A glutamate sits on a helix of the target, a LisH domain-containing protein from Nitrososphaera, with an arginine, a tryptophan and a tyrosine of the starting nanobody gathered around it. The rest of this mostly helical site mixes hydrophobic and charged side chains.

Target sequence: MEQDELIGGSSLRAGLSRSRDVLGDEVMQVIFRYLERSGFRFSSDTKYPVSRVSMAIRDVLGDYGTDIIMKNLIHEVDNT

Starting nanobody: QVQLVESGGALVQPGGSLRLSCAASGFTVSDANMRWYRQAPGKEREWVAGIYRILDLTSYEDSVEGRFTISRDDARNTVYLQMNSLKPEDTAVYYCTKRKSDHLVFGSGEYWGQGTQVTVSS

Every structure and binding verdict here comes from computation, not experiment. Numbering runs sequentially along each chain, with no antibody scheme, making that glutamate target Glu26. Edited residues always belong to the nanobody, and each mutant is built on the best design so far.

## Mutant 1

Leu57 lies against target Arg33, Tyr34 and Arg37, Val105 grazes target Leu61, and Phe106 meets target Tyr64, Gly65 and Ile68. Is a mutant with Leu57Asn, Val105Leu and Phe106Ser worse at binding than the starting design?

Yes, it is predicted to be far worse, with no reliable pose. Making two hydrophobic contact residues polar is a plausible cause.

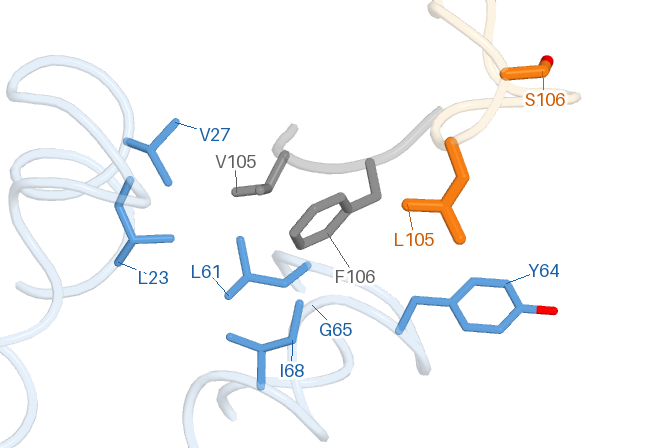
Val105Leu and Phe106Ser on the earlier pose, with old side chains gray, new ones orange, and target residues, including Leu61 and Tyr64, blue. Each close-up shows one of several predicted models, with close polar atoms joined by dashes; the description keeps to bonds found in a majority of the models.

## Mutant 2

Ser59 touches target Gln29, and His103 touches target Leu61 and Gly62. Do Ser59Ala and His103Tyr make a tighter or a looser binder?

Tighter, by prediction, and both edits carry forward. Ala59 still meets Gln29, while Tyr103 spans the target from Asp59 to Gly62. The larger ring may bury more surface, though either edit could be responsible.

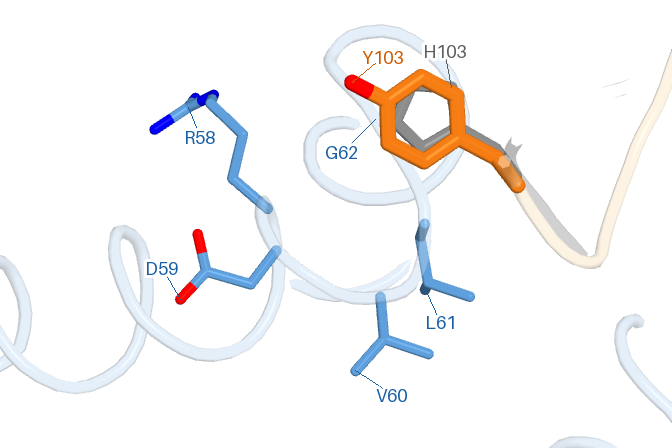
His103Tyr beside target Arg58 through Gly62.

## Mutant 3

Tyr52 hydrogen-bonds to target Glu26 and touches Val30, Arg53 brushes target Asp59, and Tyr103 covers target Asp59 through Gly62. Are Tyr52Asp, Arg53Leu and Tyr103Arg an upgrade for binding?

No, they are a large predicted downgrade, and the new contacts are uncertain. Asp52 would put a negative charge near target Glu26, a likely but unisolated cause.

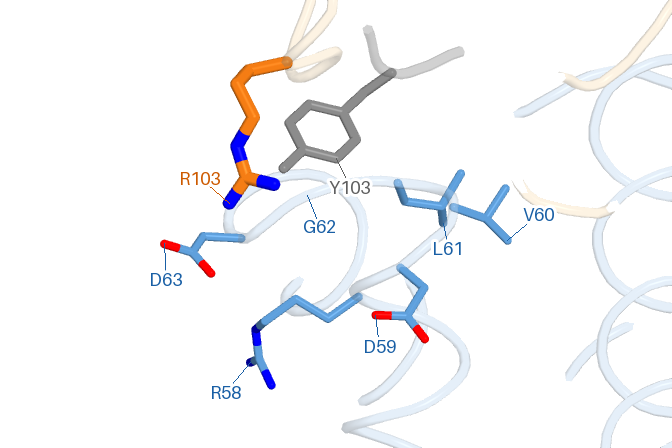
Tyr103Arg on the earlier pose, near target Arg58 through Asp63.

## Mutant 4

Ala59 touches target Gln29, and Phe106 now lies among target Val22, Leu23, Tyr64, Gly65 and Ile68. Do Ala59Trp and Phe106Arg damage binding?

They do: modelled binding suffers badly, and no convincing complex emerges. Tryptophan may be too bulky at 59, or arginine ill suited to a largely hydrophobic patch.

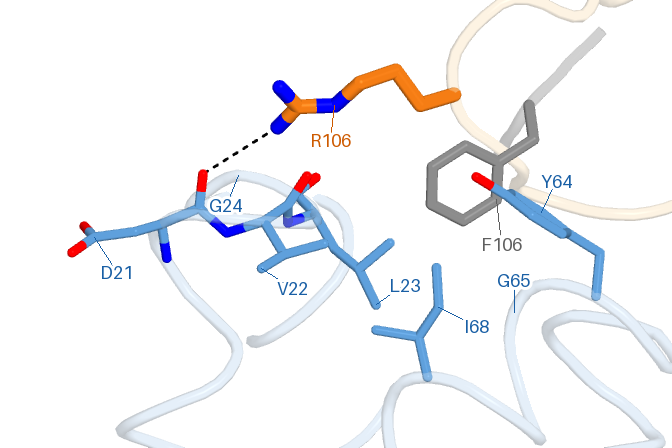
Phe106Arg with target Val22, Leu23, Tyr64 and Ile68.

## Mutant 5

Ile54, in CDR2, rests on target Tyr34 and Asp59. Is Ile54Leu worth pursuing for binding?

Yes, it is predicted to bind better and is kept. Leu54 also reaches target Val60, and binder Arg53 gains a hydrogen bond to the target's Asp59 backbone, although Phe106 loses target Leu23. Moving the side chain's branch point probably improves the local fit.

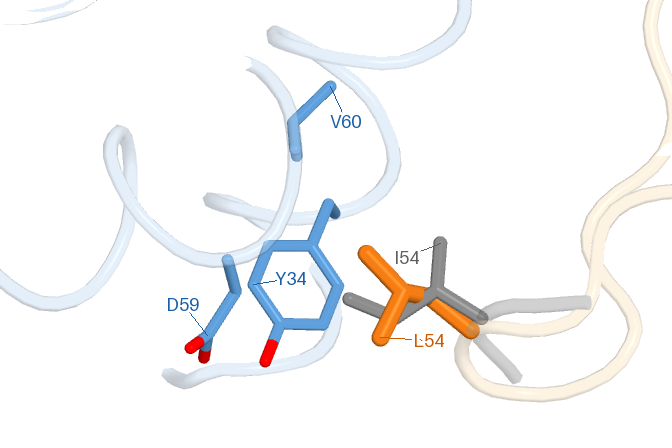
Ile54Leu with target Tyr34, Asp59 and Val60.

## Mutant 6

Tyr52 hydrogen-bonds to target Glu26, Leu104 nestles among target Val27, Val30 and Val60, and Phe106 meets target Tyr64, Gly65 and Ile68. Say we introduce Tyr52Phe, Leu104Ile and Phe106Tyr: gain, loss, or no real change in binding?

A large computed loss. Ile104 keeps the valine contacts, but Phe52 cannot hydrogen-bond to Glu26, Tyr106 moves to target Val22 and Leu23, and binder Arg53 loses its hydrogen bond. The missing hydroxyl at 52 is one reasonable suspect.

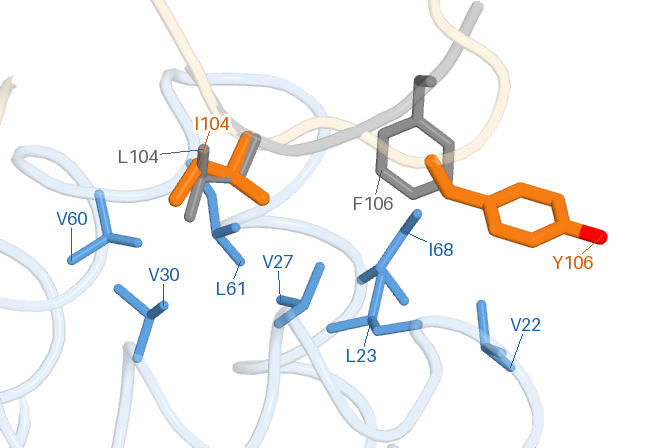
Leu104Ile and Phe106Tyr with target Val22, Leu23, Val27, Val30 and Val60.

## Mutant 7

Leu57 contacts target Arg33, Tyr34 and Arg37. Leu104 sits among the target valines, its backbone hydrogen-bonded to that of Val60, and Val105 touches target Val27 and Leu61. Is the Leu57Tyr, Leu104Phe, Val105Pro mutant worse at binding than the best design so far?

Yes, it is expected to be much worse, and it cannot be placed reliably. The rings may crowd the interface, or proline may distort CDR3.

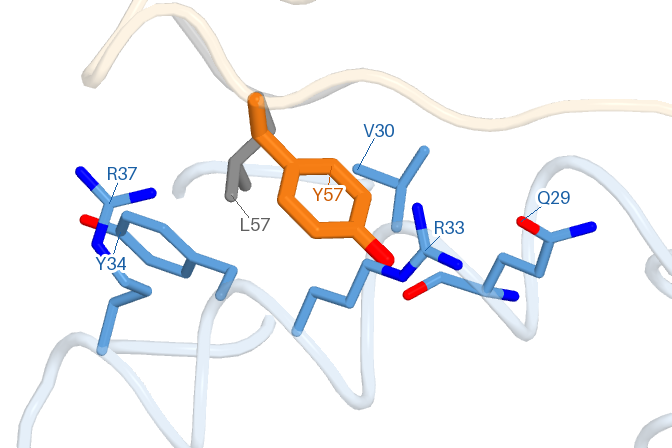
Leu57Tyr on the earlier pose, near target Arg33, Tyr34 and Arg37.

## Mutant 8

Phe106, in CDR3, leans on target Tyr64, Gly65 and Ile68. Does Phe106Ile give a tighter or a looser binder?

Neither: predicted affinity is about the same, so Phe106 stays. Ile106 contacts target Val22 and Leu23 instead, suggesting that neither the ring nor its original contacts are essential.

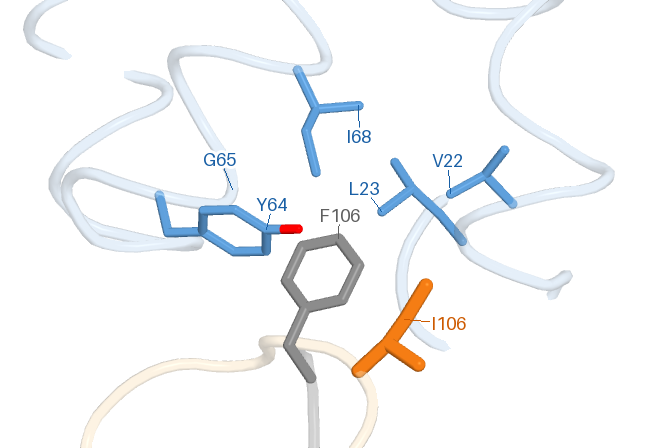
Phe106Ile with target Val22, Leu23, Tyr64 and Ile68.

## Mutant 9

Tyr52 meets target Glu26 and Val30, Leu57 meets target Arg33, Tyr34 and Arg37, and Tyr103 covers target Asp59 through Gly62. Are Tyr52Trp, Leu57Asp and Tyr103Arg an upgrade?

No, they are a steep downgrade in computed binding, without a trustworthy pose. Aspartate might seem to suit the target arginines, but it removes hydrophobic packing, and tryptophan may not fit at 52.

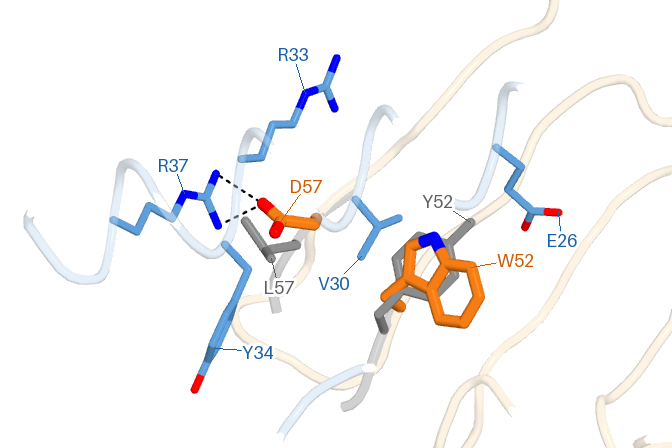
Leu57Asp and Tyr52Trp with target Glu26, Arg33, Tyr34 and Arg37.

## Mutant 10

Leu54 touches target Tyr34, Asp59 and Val60, while Leu55 rests on target Tyr34 and Arg37, with a backbone hydrogen bond to the latter. Do Leu54His and Leu55Phe damage binding?

They don't: predicted binding holds steady, though neither edit is kept. The packing persists, His54 hydrogen-bonds to the target's Asp59 backbone, and Phe55 lacks the bond to Arg37. Gain and loss may cancel.

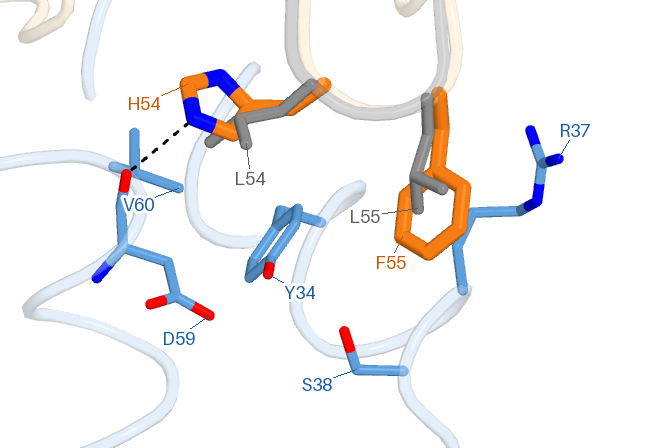
Leu54His and Leu55Phe with target Tyr34, Arg37 and Asp59.

## Mutant 11

Arg35, in CDR1, forms a salt bridge with target Glu26, and Tyr103 lies along target Asp59 through Gly62. Is Arg35Tyr with Tyr103Arg worth pursuing?

No, it is predicted to bind far worse, and its placement is uncertain. Tyrosine cannot form the salt bridge, a likely cost, though this mutant alone cannot separate the edits.

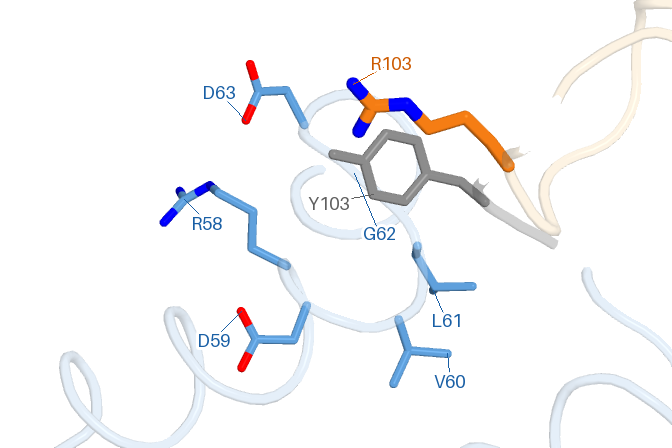
Tyr103Arg beside target Arg58 through Asp63.

## Mutant 12

Leu54 contacts target Tyr34, Asp59 and Val60, and Ala59 contacts target Gln29. Suppose we make Leu54Ile and Ala59Ser: gain, loss, or no real change?

A loss in modelled binding. Ser59 keeps Gln29, but Ile54 no longer reaches Val60, and binder Arg53 loses its hydrogen bond. This mirrors mutant 5, so position 54 probably explains at least part of the drop.

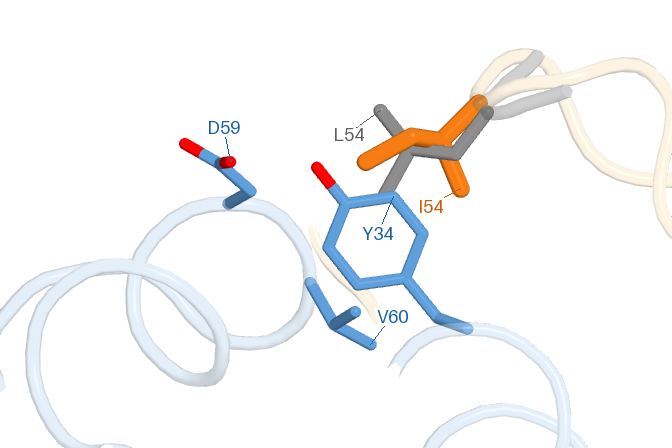
Leu54Ile with target Tyr34, Asp59 and Val60.

## Mutant 13

Leu54 and Tyr103 both touch target Asp59 and Val60, from different loops. Is the Leu54Trp, Tyr103Trp mutant worse at binding than the best design so far?

Yes, it is predicted to be worse. Trp54 adds target Val30 and a hydrogen bond to the Asp59 backbone, but binder Arg53 loses its own bond there and Trp103 loses Val60. Two bulky rings may compete for space.

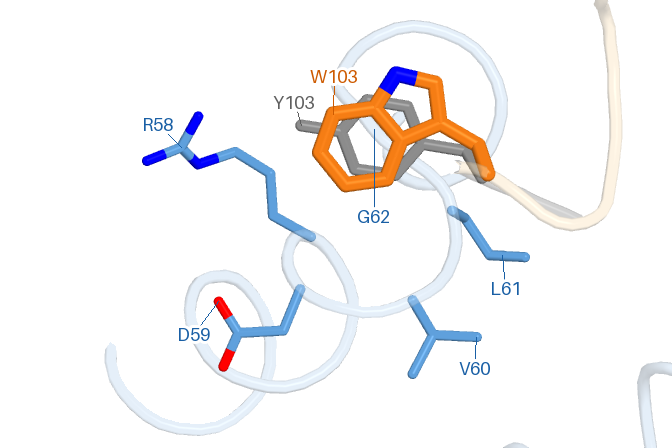
Tyr103Trp beside target Arg58 through Gly62.

## Mutant 14

Tyr52 engages target Glu26 and Val30, and Ala59 sits against target Gln29. Do Tyr52Met and Ala59Glu make a tighter or a looser binder?

Much looser, by computation, with no dependable pose. Methionine lacks the hydroxyl that bonds to Glu26, and Glu59 may bring a repelling charge near that same target residue.

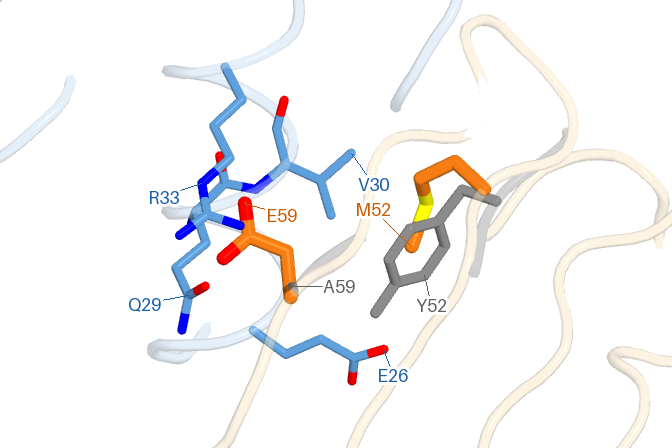
Ala59Glu and Tyr52Met on the earlier pose, near target Glu26, Gln29 and Val30.

## Mutant 15

Leu55 lies against target Tyr34 and Arg37, with a backbone hydrogen bond to the arginine. Is Leu55Asp an upgrade?

No, it is a large downgrade in predicted binding. Asp55 makes no lasting target contact, the pose shifts, and binder Arg53 and Val105 lose contacts too. Covering the tyrosine ring and the arginine's hydrocarbon stem apparently matters more than offering an opposite charge.

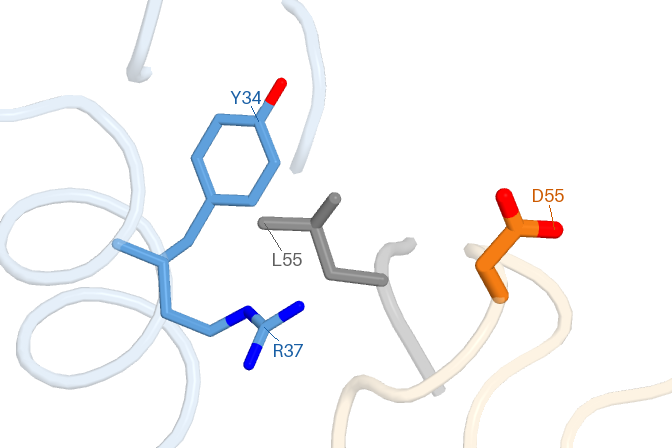
Leu55Asp with target Tyr34 and Arg37.

## Mutant 16

Leu54 touches target Tyr34, Asp59 and Val60, Asp56 has no stable target partner, and Leu57 touches target Arg33, Tyr34 and Arg37. Do Leu54Val, Asp56Gly and Leu57Val damage binding?

They don't: predicted binding improves, and all three carry forward. Both valines keep the old contacts, Val57 adds target Val30, and Gly56 brushes Arg37. Shorter side chains and a flexible glycine may let CDR2 settle closer, but no single edit can be credited.

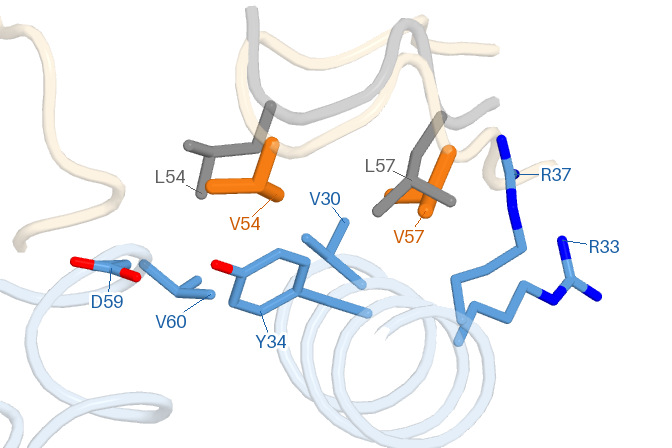
Leu57Val and Leu54Val with target Val30, Tyr34, Arg37 and Val60.

## Mutant 17

Tyr103 covers target Asp59 through Gly62. Is Tyr103Arg alone worth pursuing?

Not for binding, which is predicted to be about unchanged, so Tyr103 stays. Arg103 covers the same stretch and hydrogen-bonds to the Asp59 backbone, while binder Val57 loses target Arg37. Arginine's long chain seems able to replace the ring. This points to the accompanying edits in mutants 3, 9 and 11, although those start from earlier designs.

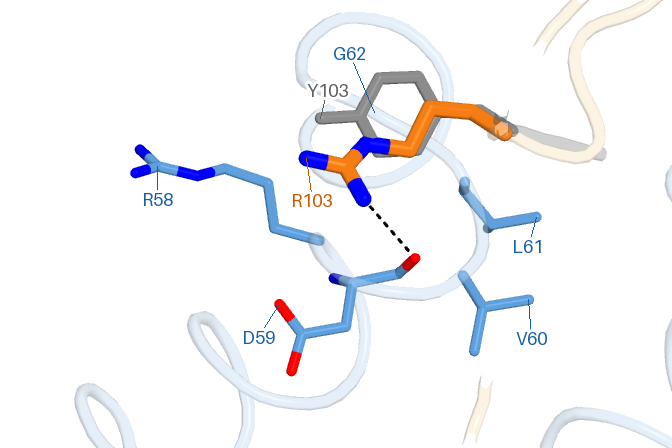
Tyr103Arg beside target Arg58 through Gly62.

## What the target wants

The best design overall is mutant 16, predicted to bind far better than the start, with a confidently modelled interface. It carries Ile54Val, Asp56Gly, Leu57Val, Ser59Ala and His103Tyr.

Final nanobody: QVQLVESGGALVQPGGSLRLSCAASGFTVSDANMRWYRQAPGKEREWVAGIYRVLGVTAYEDSVEGRFTISRDDARNTVYLQMNSLKPEDTAVYYCTKRKSDYLVFGSGEYWGQGTQVTVSS

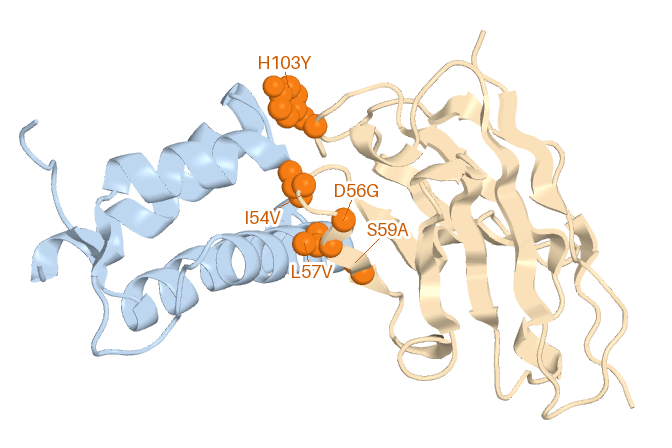
The final complex, with the target pale blue, the binder pale orange, and side chains that differ from the start as orange spheres.

The predictions favor surrounding target Glu26 with the binder's Arg35 for a salt bridge, Tyr52 for a hydrogen bond and Trp47 for packing, and keeping binder Leu104 among target Val27, Val30 and Val60. Every mutant altering 35, 52 or 104 fares far worse, though always alongside other edits. The binder's framework adds untested links, from Tyr60 to target Gln29 and from Glu65 to target Arg33.

Along the target helix bearing Tyr34 and Arg37, the predictions favor a compact hydrophobic CDR2: Val54, Leu55 and Val57, accompanied by Gly56 and a small residue at 59. Binder position 103 suits a side chain that spans target Asp59 through Gly62, whether tyrosine or arginine. Position 106 seems less central, since it accepts isoleucine and is not among the final contacts.

The clearest thing to avoid is aspartate at binder position 55, despite the nearby target arginine. Combined edits also argue, less directly, against acids at 52, 57 and 59, tryptophans in CDR2, and serine or arginine at 106.